# Side-chain substitutions in a minibinder against a Prevotella 4'-phosphopantetheinyl transferase domain-containing protein

The surface addressed here mixes three kinds of chemistry: backbone groups that need hydrogen-bond partners, hydrophobic side chains that favor burial, and acidic side chains that are costly to remove from water. A binder has to accommodate them all within one small fold. The target is a 4'-phosphopantetheinyl transferase domain-containing protein from Prevotella, possibly a single domain of it, and the binder has 70 residues. All structures and binding effects described here are computed predictions, not experimental measurements.

Target sequence: MLIYLNSLADDILLGLYRIGKGREEEKRGEQELLVEMLCSEVELSHNEDGKPLVEGYNISISHTKGYVAIILSKKHQVGIDIEYRSERVKRISKRFLRSDEHFTETEDLLTVWCVKETIYKLFSEDHLTYQDMKVDIQNKIATNLMKSRDVTFVIASTHEYILTYAWL

Starting binder sequence: MSREERREFLKYLRKFLEIGRELGKIVKKSGKKSLEFEVDFNGYVARIEVEYNPQLDIVQVFLEIKEAEQ

Predicted structure:
């Protein structure tokens, strides 16, 4: 079921869909959302790395507990990630934080994790590690350190999840 | 939702996004921060908000559609 649709700039479209549990519900939900976003039946496929592909579009997809999010553009490379809120991010924080990133609160940790997933997908050709990315929550800037390139990201959150997205 | 109802819904969704983008140009030029309105159609309520985000220099069209309470 569609929750909202957001048209960004002149050709960037973001959709959010409530879904049921399990892989089949995730696949059904993402296909249904994609059809609604494009107002047509479309074929969704994946490359060898599992990246989603739709003819004529740059696309990024993310699932979390109860939700699927899609961002599309004809002109822009795009990235999106959605993360259901939980304390589990604390247990993996050392895995994704850089030594110069000093975040301890769950909210900040989840934000950094979500942003790094977004940036990874945005620069999919670069195959970034977590340490190749640095996040500045205050200024909403993430840096691809491999290319010395800054990107502004957007945060949209509720009491259930954090959603982040970016485009080039 | 029936196949015909879904097709009609998608047609309106497309039109609302197009209108919202045009209103966004006006919102940007006028100096207003946003416009918002609701419409009822075919047992659904659509809330539309058109907002200029100056930090990103973009117009955002938020369209939320819910089934009307029965």
């Amino acid at each position: 079921m569609l929750i909202y649709l957001n048209s960004l700039a002149d050709d960037i479209l973001l959709g959010l869909y409530r879904i049921g549990k399990g892989r089949e519900e995730e696949k059904r939900g993402e296909q249904e959302l994609l059809v609604e976003m494009l107002c047509s039946e479309v074929e969704l496929s994946h490359n060898e790395d599992g990246k989603p592909l739709v003819e004529g579009y740059n696309i990024s997809i993310s699932h979390t507990k109860g939700y699927v999010a899609i961002i599309l553009s004809k002109k822009h490379q795009v990235g999106i990630d959605i993360e259901y809120r939980s304390e589990r991010v604390k247990r993996i924080s050392k895995r994704f934080l850089r030594s110069d990133e000093h975040f301890t609160e769950t909210e900040d940790l989840l934000t950094v994790w979500c942003v790094k997933e977004t940036i990874y997908k945005l620069f999919s050709e670069d195959h970034l590690t977590y340490q190749d990315m640095k996040v500045d929550i205050q200024n909403k800037i993430a840096t691809n350190l491999m290319k010395s390139r800054d990107v502004t990201f957007v945060i949209a959150s509720t009491h259930e999840y954090i959603l982040t997205y970016a485009w080039l | 939702m029936s196949r015909e109802e879904r097709r009609e819904f998608l047609k309106y969704l497309r039109k609302f996004l197009e209108i919202g983008r045009e209103l966004g140009k006006i919102v940007k030029k006028s100096g207003k921060k946003s416009l918002e309105f609701e419409v009822d159609f075919n047992g659904y309520v659509a809330r539309i908000e058109v907002e200029y985000n100056p930090q990103l220099d973009i117009v955002q069209v938020f369209l939320e559609i819910k089934e009307a309470e029965q």

The starting design has no reliably modelled binding mode. Each variant is built on and compared with the baseline, the best design up to that point. Substitutions always refer to the binder.

## Glu51Lys

This substitution reverses a charge in the binder's second strand. Without a dependable starting pose, no contacts can be assigned to Glu51. Predicted affinity increases, and the variant becomes the baseline. Lys51 forms no lasting contact with the target, so the gain has no direct structural explanation, although a less negative binder may suit a site bearing acidic residues.

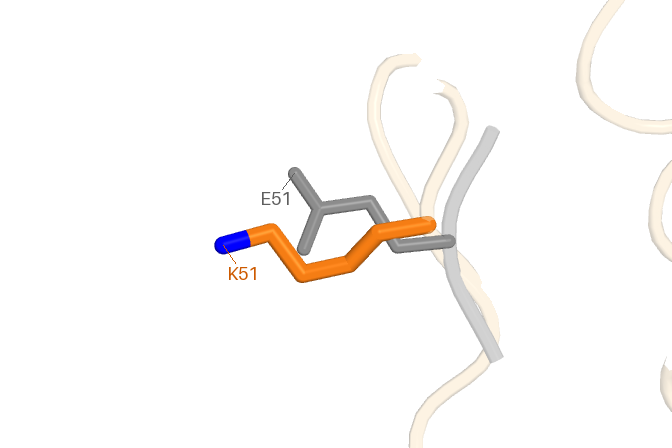
Glu51Lys, with no target residue near enough to draw; close-ups show the old side chain in gray, the new one in orange and target residues in blue. These views use one predicted model apiece and draw its polar contacts as dashes; the description keeps to bonds found in a majority of the models.

## Arg14Leu and Glu64Arg

Arg14, in the first helix, hydrogen-bonds to the backbone of target Met37 and rests against Cys39. Glu64, in the third strand, only grazes target Ile3 and Tyr4. Predicted affinity increases greatly, and both substitutions are carried forward. Leu14 loses the hydrogen bond and merely brushes target Leu5, Met37 and Cys39, whereas Arg64 lies against Tyr4. Arginine pairs well with aromatic rings, making it a plausible source of the gain, but neither change is tested alone.

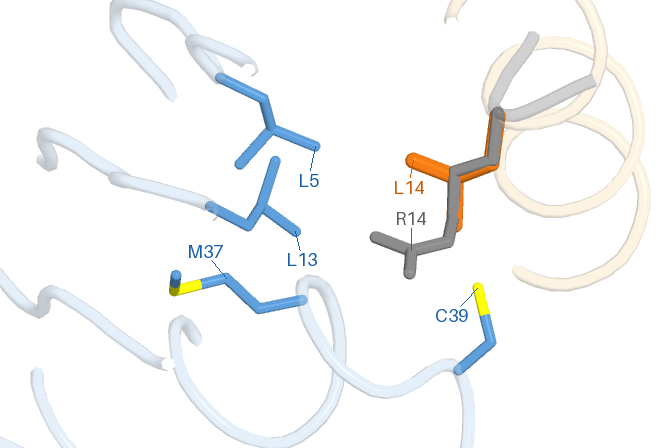
Arg14Leu with target Leu5, Leu13, Met37 and Cys39.

## Arg21Phe

Arg21, farther along the first helix, donates a hydrogen bond to target Ser7. With phenylalanine in its place, predicted affinity decreases sharply. The complex can no longer be modelled reliably, suggesting that a long, flexible hydrogen-bond donor here helps to position the binder.

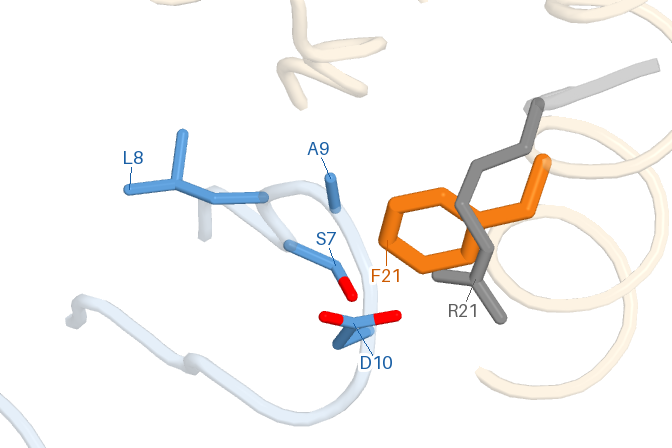
Arg21Phe with target Ser7, Leu8, Ala9 and Asp10.

## Leu63Glu

Leu63, in the third strand, meets target Leu5 through both a backbone-to-backbone hydrogen bond and nonpolar contact. The substitution causes a large decrease in predicted affinity. Glu63 keeps the backbone bond but loses the packing, and a new bond from binder Arg21 to the backbone of target Ala9 does not compensate. A carboxylate is probably poorly solvated beside a leucine at this junction of strands.

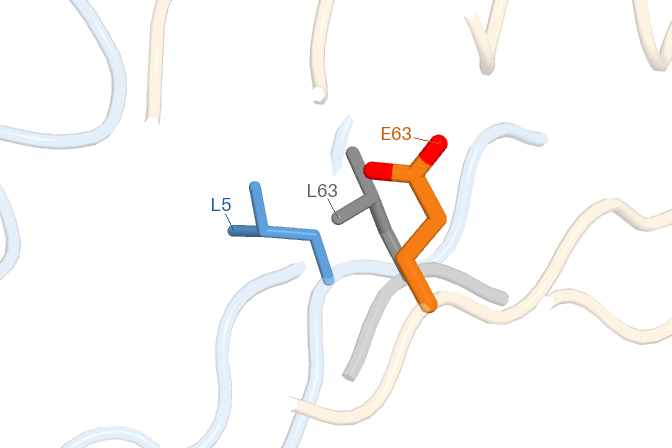
Leu63Glu with target Leu5.

## Leu17Met and Leu56Asn

Leu17, in the first helix, touches target Ser7, while Leu56, in a loop, covers target Thr152, Val154 and Trp167. Predicted affinity is essentially unchanged, and the baseline is kept. Met17 extends to target Leu5 and Asn6 as well as Ser7, but Asn56 falls out of contact. Binder Arg7 and Arg21 also add contacts. Gains and losses may cancel, or neither position may matter much.

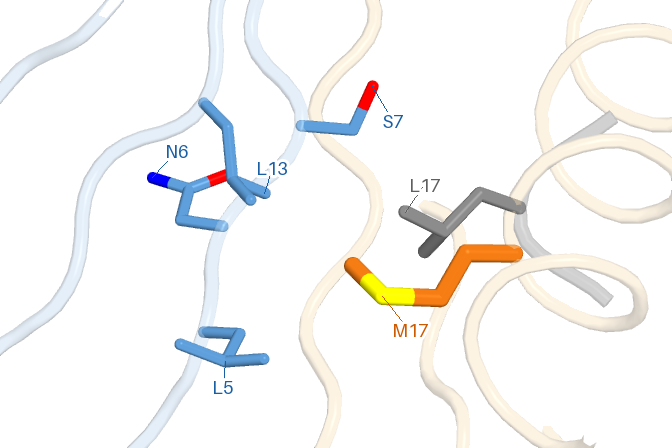
Leu17Met with target Leu5, Asn6, Ser7 and Leu13.

## Lys11Ser, Val61Trp and Arg64Phe

Helical Lys11 leans on target Cys39. In the third strand, Val61 pairs its backbone with that of target Ser7, and Arg64 contacts Tyr4. Together, the substitutions decrease predicted affinity substantially. Ser11 hardly reaches Cys39, Trp61 keeps the pairing and adds a backbone bond to target Asn6, and Phe64 still meets Tyr4. Binder Gln60 loses target Leu8. The bulky tryptophan may disturb the strand, but the loss of two positive charges is another possible cause.

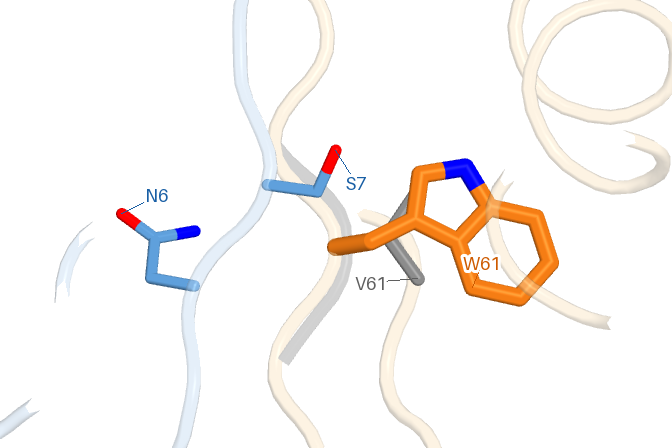
Val61Trp with target Asn6 and Ser7.

## Arg21His and Gln55Pro

Arg21 hydrogen-bonds to target Ser7, and loop residue Gln55 lies against target Lys140. A steep decrease in predicted affinity follows. His21 still bonds to Ser7 and also touches Leu8, while Pro55 leaves the target. Despite some new helix contacts, binder Arg6 loses its salt bridge to target Glu36, and Gln60 loses Leu8. A hydrogen bond from position 21 may be insufficient without arginine's reach or charge, though proline could also distort the loop.

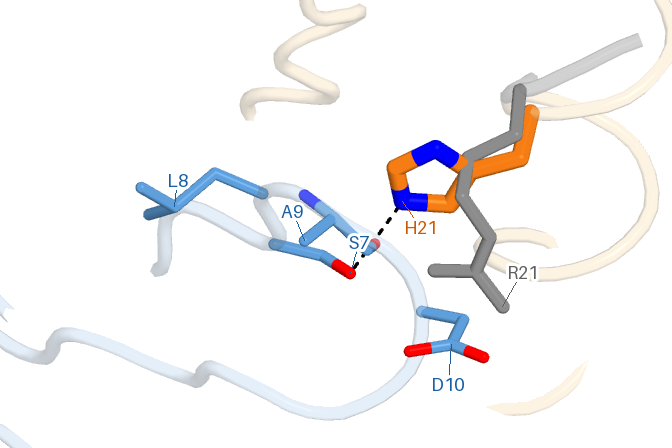
Arg21His with target Ser7, Leu8, Ala9 and Asp10.

## Arg21Phe and Val59Ile

Replacement of Arg21, the partner of target Ser7, is now combined with a change at Val59, a third-strand residue that skims target Ser7, Leu8 and Ala9. Predicted affinity again decreases sharply. No credible pose emerges, as with Arg21Phe alone, so the extra carbon of isoleucine provides no rescue.

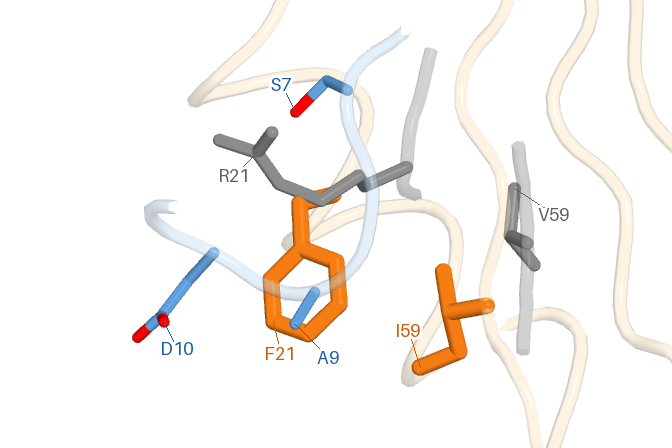
Arg21Phe and Val59Ile with target Ser7, Ala9 and Asp10.

## Leu10Arg

Leu10, in the first helix, sits against target Glu36. Arginine at this position decreases predicted affinity. Arg10 nevertheless forms a salt bridge with Glu36 and reaches target Val35 and Cys39, while binder Leu17 slips away from target Ser7. Because binder Arg6 already pairs with Glu36, another cation may add too little to repay the loss of a nonpolar side chain.

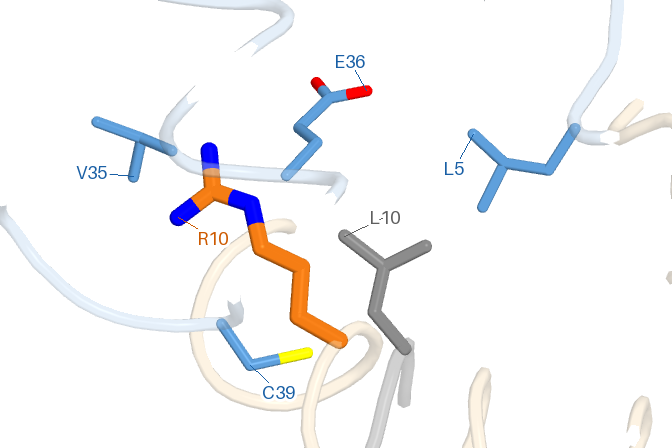
Leu10Arg with target Leu5, Val35, Glu36 and Cys39.

## Arg6Asn and Leu10Asn

Both helical residues contact target Glu36, and Arg6 also forms a salt bridge with it. Predicted affinity decreases by a wide margin. Asn6 of the binder disengages, Asn10 hydrogen-bonds to Glu36, and binder Leu56 loses target Val154. Short amides probably shield this patch poorly, and asparagine tends to destabilize helices. The two effects cannot be separated.

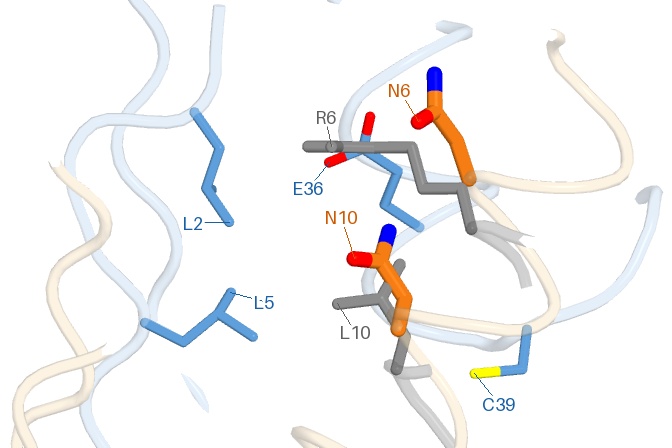
Leu10Asn and Arg6Asn with target Leu2, Leu5, Glu36 and Cys39.

## Leu14Lys, Leu56Asn and Ile58Leu

Leu14 lightly touches target Leu5, Met37 and Cys39. Leu56 covers target Thr152, Val154 and Trp167, and Ile58, in the third strand, contacts target Leu8 and Trp167. Predicted affinity increases, and all three substitutions enter the baseline.

Lys14 restores the hydrogen bond to the backbone of target Met37 and lies along Cys39. Asn56 largely withdraws, while Leu58 settles against Val154 and Trp167. Binder Arg21 now bonds to the backbone of target Ser7 and touches Ala9. Lysine probably suits a backbone carbonyl at a helix end, and Leu58 may take over part of the role of Leu56, but no single change can be credited.

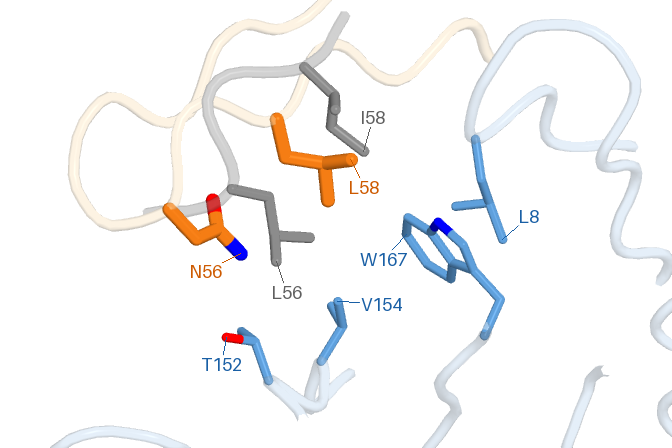
Ile58Leu and Leu56Asn with target Leu8, Thr152, Val154 and Trp167.

## Arg21Glu and Arg64Glu

Arg21 engages the Ser7 backbone and Ala9 of the target, and Arg64 rests on its Tyr4. Reversing both charges produces a large decrease in predicted affinity. No trustworthy pose remains. Glutamate cannot donate a hydrogen bond to a carbonyl and may be repelled by nearby target Asp10, while position 64 gives up its cation beside an aromatic ring.

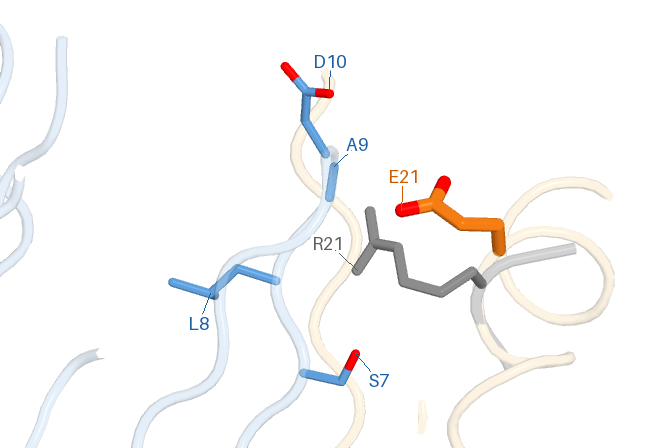
Arg21Glu with target Ser7, Leu8, Ala9 and Asp10.

## Tyr44Leu and Asn53Asp

Tyr44 and Asn53 belong to the second strand, and neither contacts the target consistently. Predicted affinity decreases. The replacements also stay clear of the target. Binder Lys14 and Leu63 gain contact with target Leu5, and Arg6 loses its packing against Glu36. These shifts do not clearly explain the result, which may reflect a change within the binder's fold.

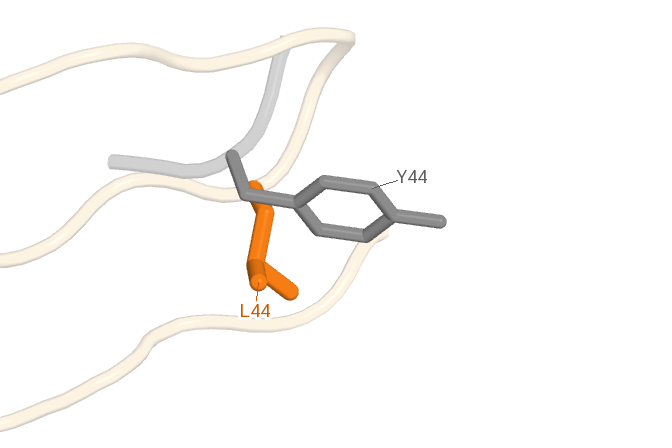
Tyr44Leu, with no target residue near enough to draw.

## Asp40Pro, Val50Ser and Gln55Asp

Asp40 and Val50, in the first and second strands, lie outside the interface, and Gln55 brushes target Gln138 and Lys140. The combination decreases predicted affinity markedly. None of the new residues holds a target contact. Some nonpolar contacts appear elsewhere, but binder Arg3 and Arg7 lose their salt bridges to target Glu41. Proline and serine may weaken the binder's sheet and thereby displace the helix.

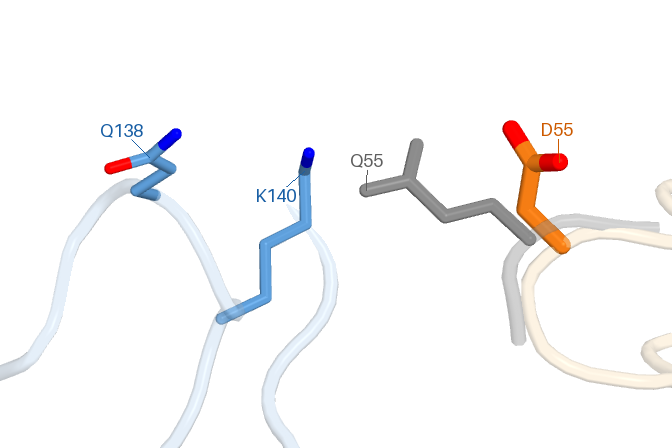
Gln55Asp with target Gln138 and Lys140.

## Arg6Tyr, Leu17Met and Val59Ile

Arg6 lies against target Glu36 and forms a salt bridge with it, Leu17 touches target Ser7, and Val59 skims Ser7 and Leu8. There is no appreciable change in predicted affinity, so the baseline stands. Tyr6 keeps the packing against Glu36 and substitutes a hydrogen bond for the salt bridge. Met17 again adds target Leu5 and Asn6, and Ile59 remains peripheral. Size and hydrogen bonding may matter more than charge at position 6, unless the other changes mask a loss.

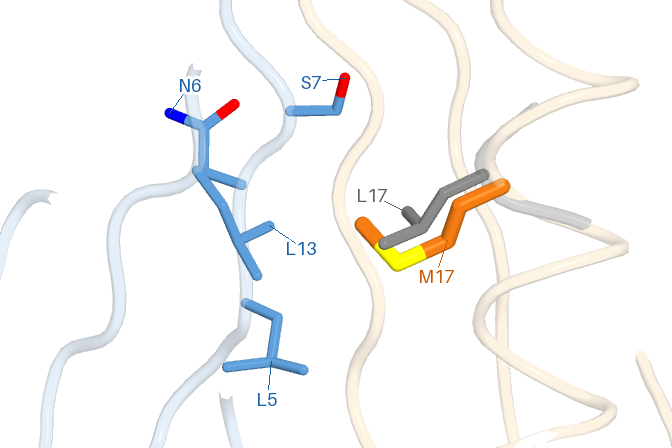
Leu17Met with target Leu5, Asn6, Ser7 and Leu13.

## Gln60Thr, Leu63Pro and Arg64Ser

All three positions lie in the third strand. Gln60 contacts target Leu8 and hydrogen-bonds to Tyr165, Leu63 pairs with the backbone of target Leu5, and Arg64 meets Tyr4. Predicted affinity decreases drastically. The binder can no longer be placed with confidence. Proline lacks the amide hydrogen used in strand pairing, and threonine and serine are shorter than the residues they replace, so each could contribute.

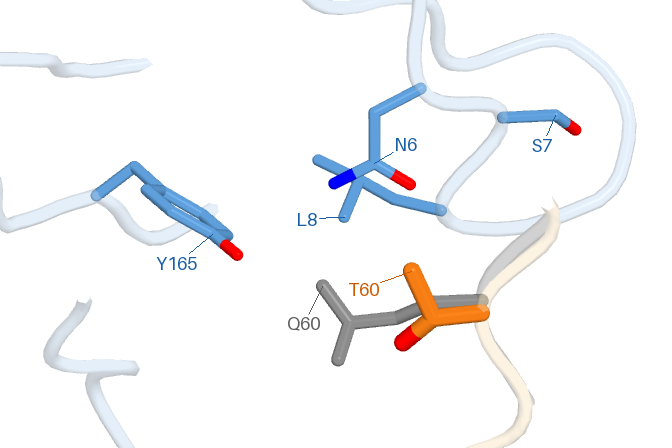
Gln60Thr, with the variant superimposed on the baseline pose, and target Asn6, Ser7, Leu8 and Tyr165.

## Asn53Asp

Asn53, which lies away from the target, is now replaced on its own. Predicted affinity stays about level, and the substitution is not retained. Asp53 likewise remains out of contact, although binder Gln55 gains a hydrogen bond to target Lys140 and Leu58 reaches Leu8. This points to Tyr44Leu, alone or in combination, as the likelier cause of the earlier pair's decrease.

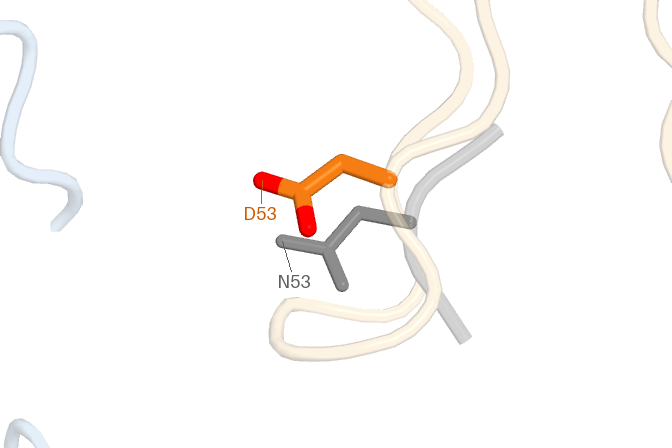
Asn53Asp, with no target residue near enough to draw.

## Arg7Ser, Lys14Tyr and Arg64Ser

Arg7 touches target Cys39 and forms a salt bridge with Glu41. Lys14 bonds to the backbone of target Met37 and also touches Cys39, while Arg64 contacts Tyr4. The result is a large decrease in predicted affinity. Tyr14 meets target Leu5, Leu13 and Cys39 and bonds to the backbones of Glu36 and Met37, but both serines retain only glancing contacts, and binder Gln60 loses target Leu8. Removing three positive charges, along with the reach of two arginines, probably outweighs what tyrosine adds.

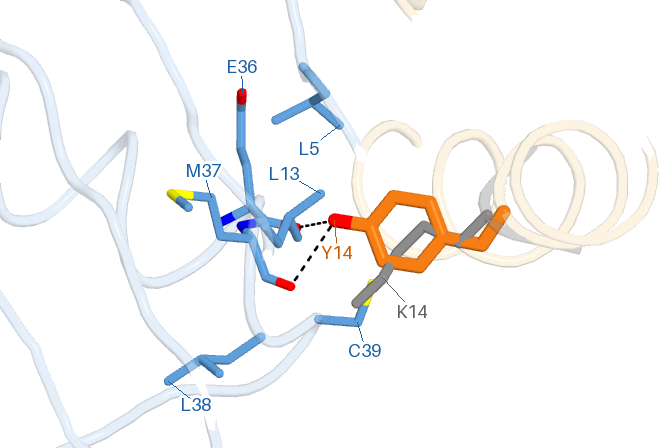
Lys14Tyr with target Leu5, Leu13, Glu36, Met37, Leu38 and Cys39.

## The final design

The best design overall comes from the Leu14Lys, Leu56Asn and Ile58Leu variant. Relative to the start, it carries Arg14Lys, Glu51Lys, Leu56Asn, Ile58Leu and Glu64Arg. Its predicted affinity is far higher, and its interface is modelled with confidence.

Final binder sequence: MSREERREFLKYLKKFLEIGRELGKIVKKSGKKSLEFEVDFNGYVARIEVKYNPQNDLVQVFLRIKEAEQ

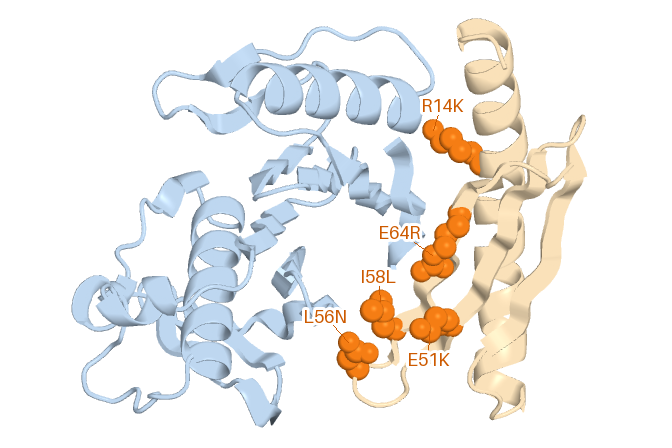
The final complex, with the target in pale blue, the binder in pale orange and side chains that differ from the start as orange spheres.

## What the predictions favor

The predictions favor a binder that pairs a strand with the target's sheet and lays a basic helix alongside. In the strand, binder Val61 and Leu63 form backbone bonds with target Ser7 and Leu5, and position 63 prefers a nonpolar side chain to an acid. Leu58 covers target Val154 and Trp167, Gln60 meets Leu8 and Tyr165, and Phe62 lies against Tyr4 and Asn6. Arginine at position 64, beside target Tyr4, appears preferable, although it is only ever changed together with other residues.

In the helix, binder Arg3 and Arg7 pair with target Glu41, Arg6 pairs with Glu36, and Lys11 rests on Cys39. Long hydrogen-bond donors at positions 14 and 21 reach the backbones of target Met37 and Ser7, with arginine at 21 especially well supported. Position 10 favors leucine over arginine, whereas position 17 seems to accept leucine or methionine and position 6 may tolerate tyrosine.

The changes to avoid are an aromatic ring at position 21, acids at the helix and strand contacts, and probably prolines in strands and short polar replacements for the long basic residues. Extra contacts do not guarantee higher predicted affinity, and residues outside the interface can still alter it.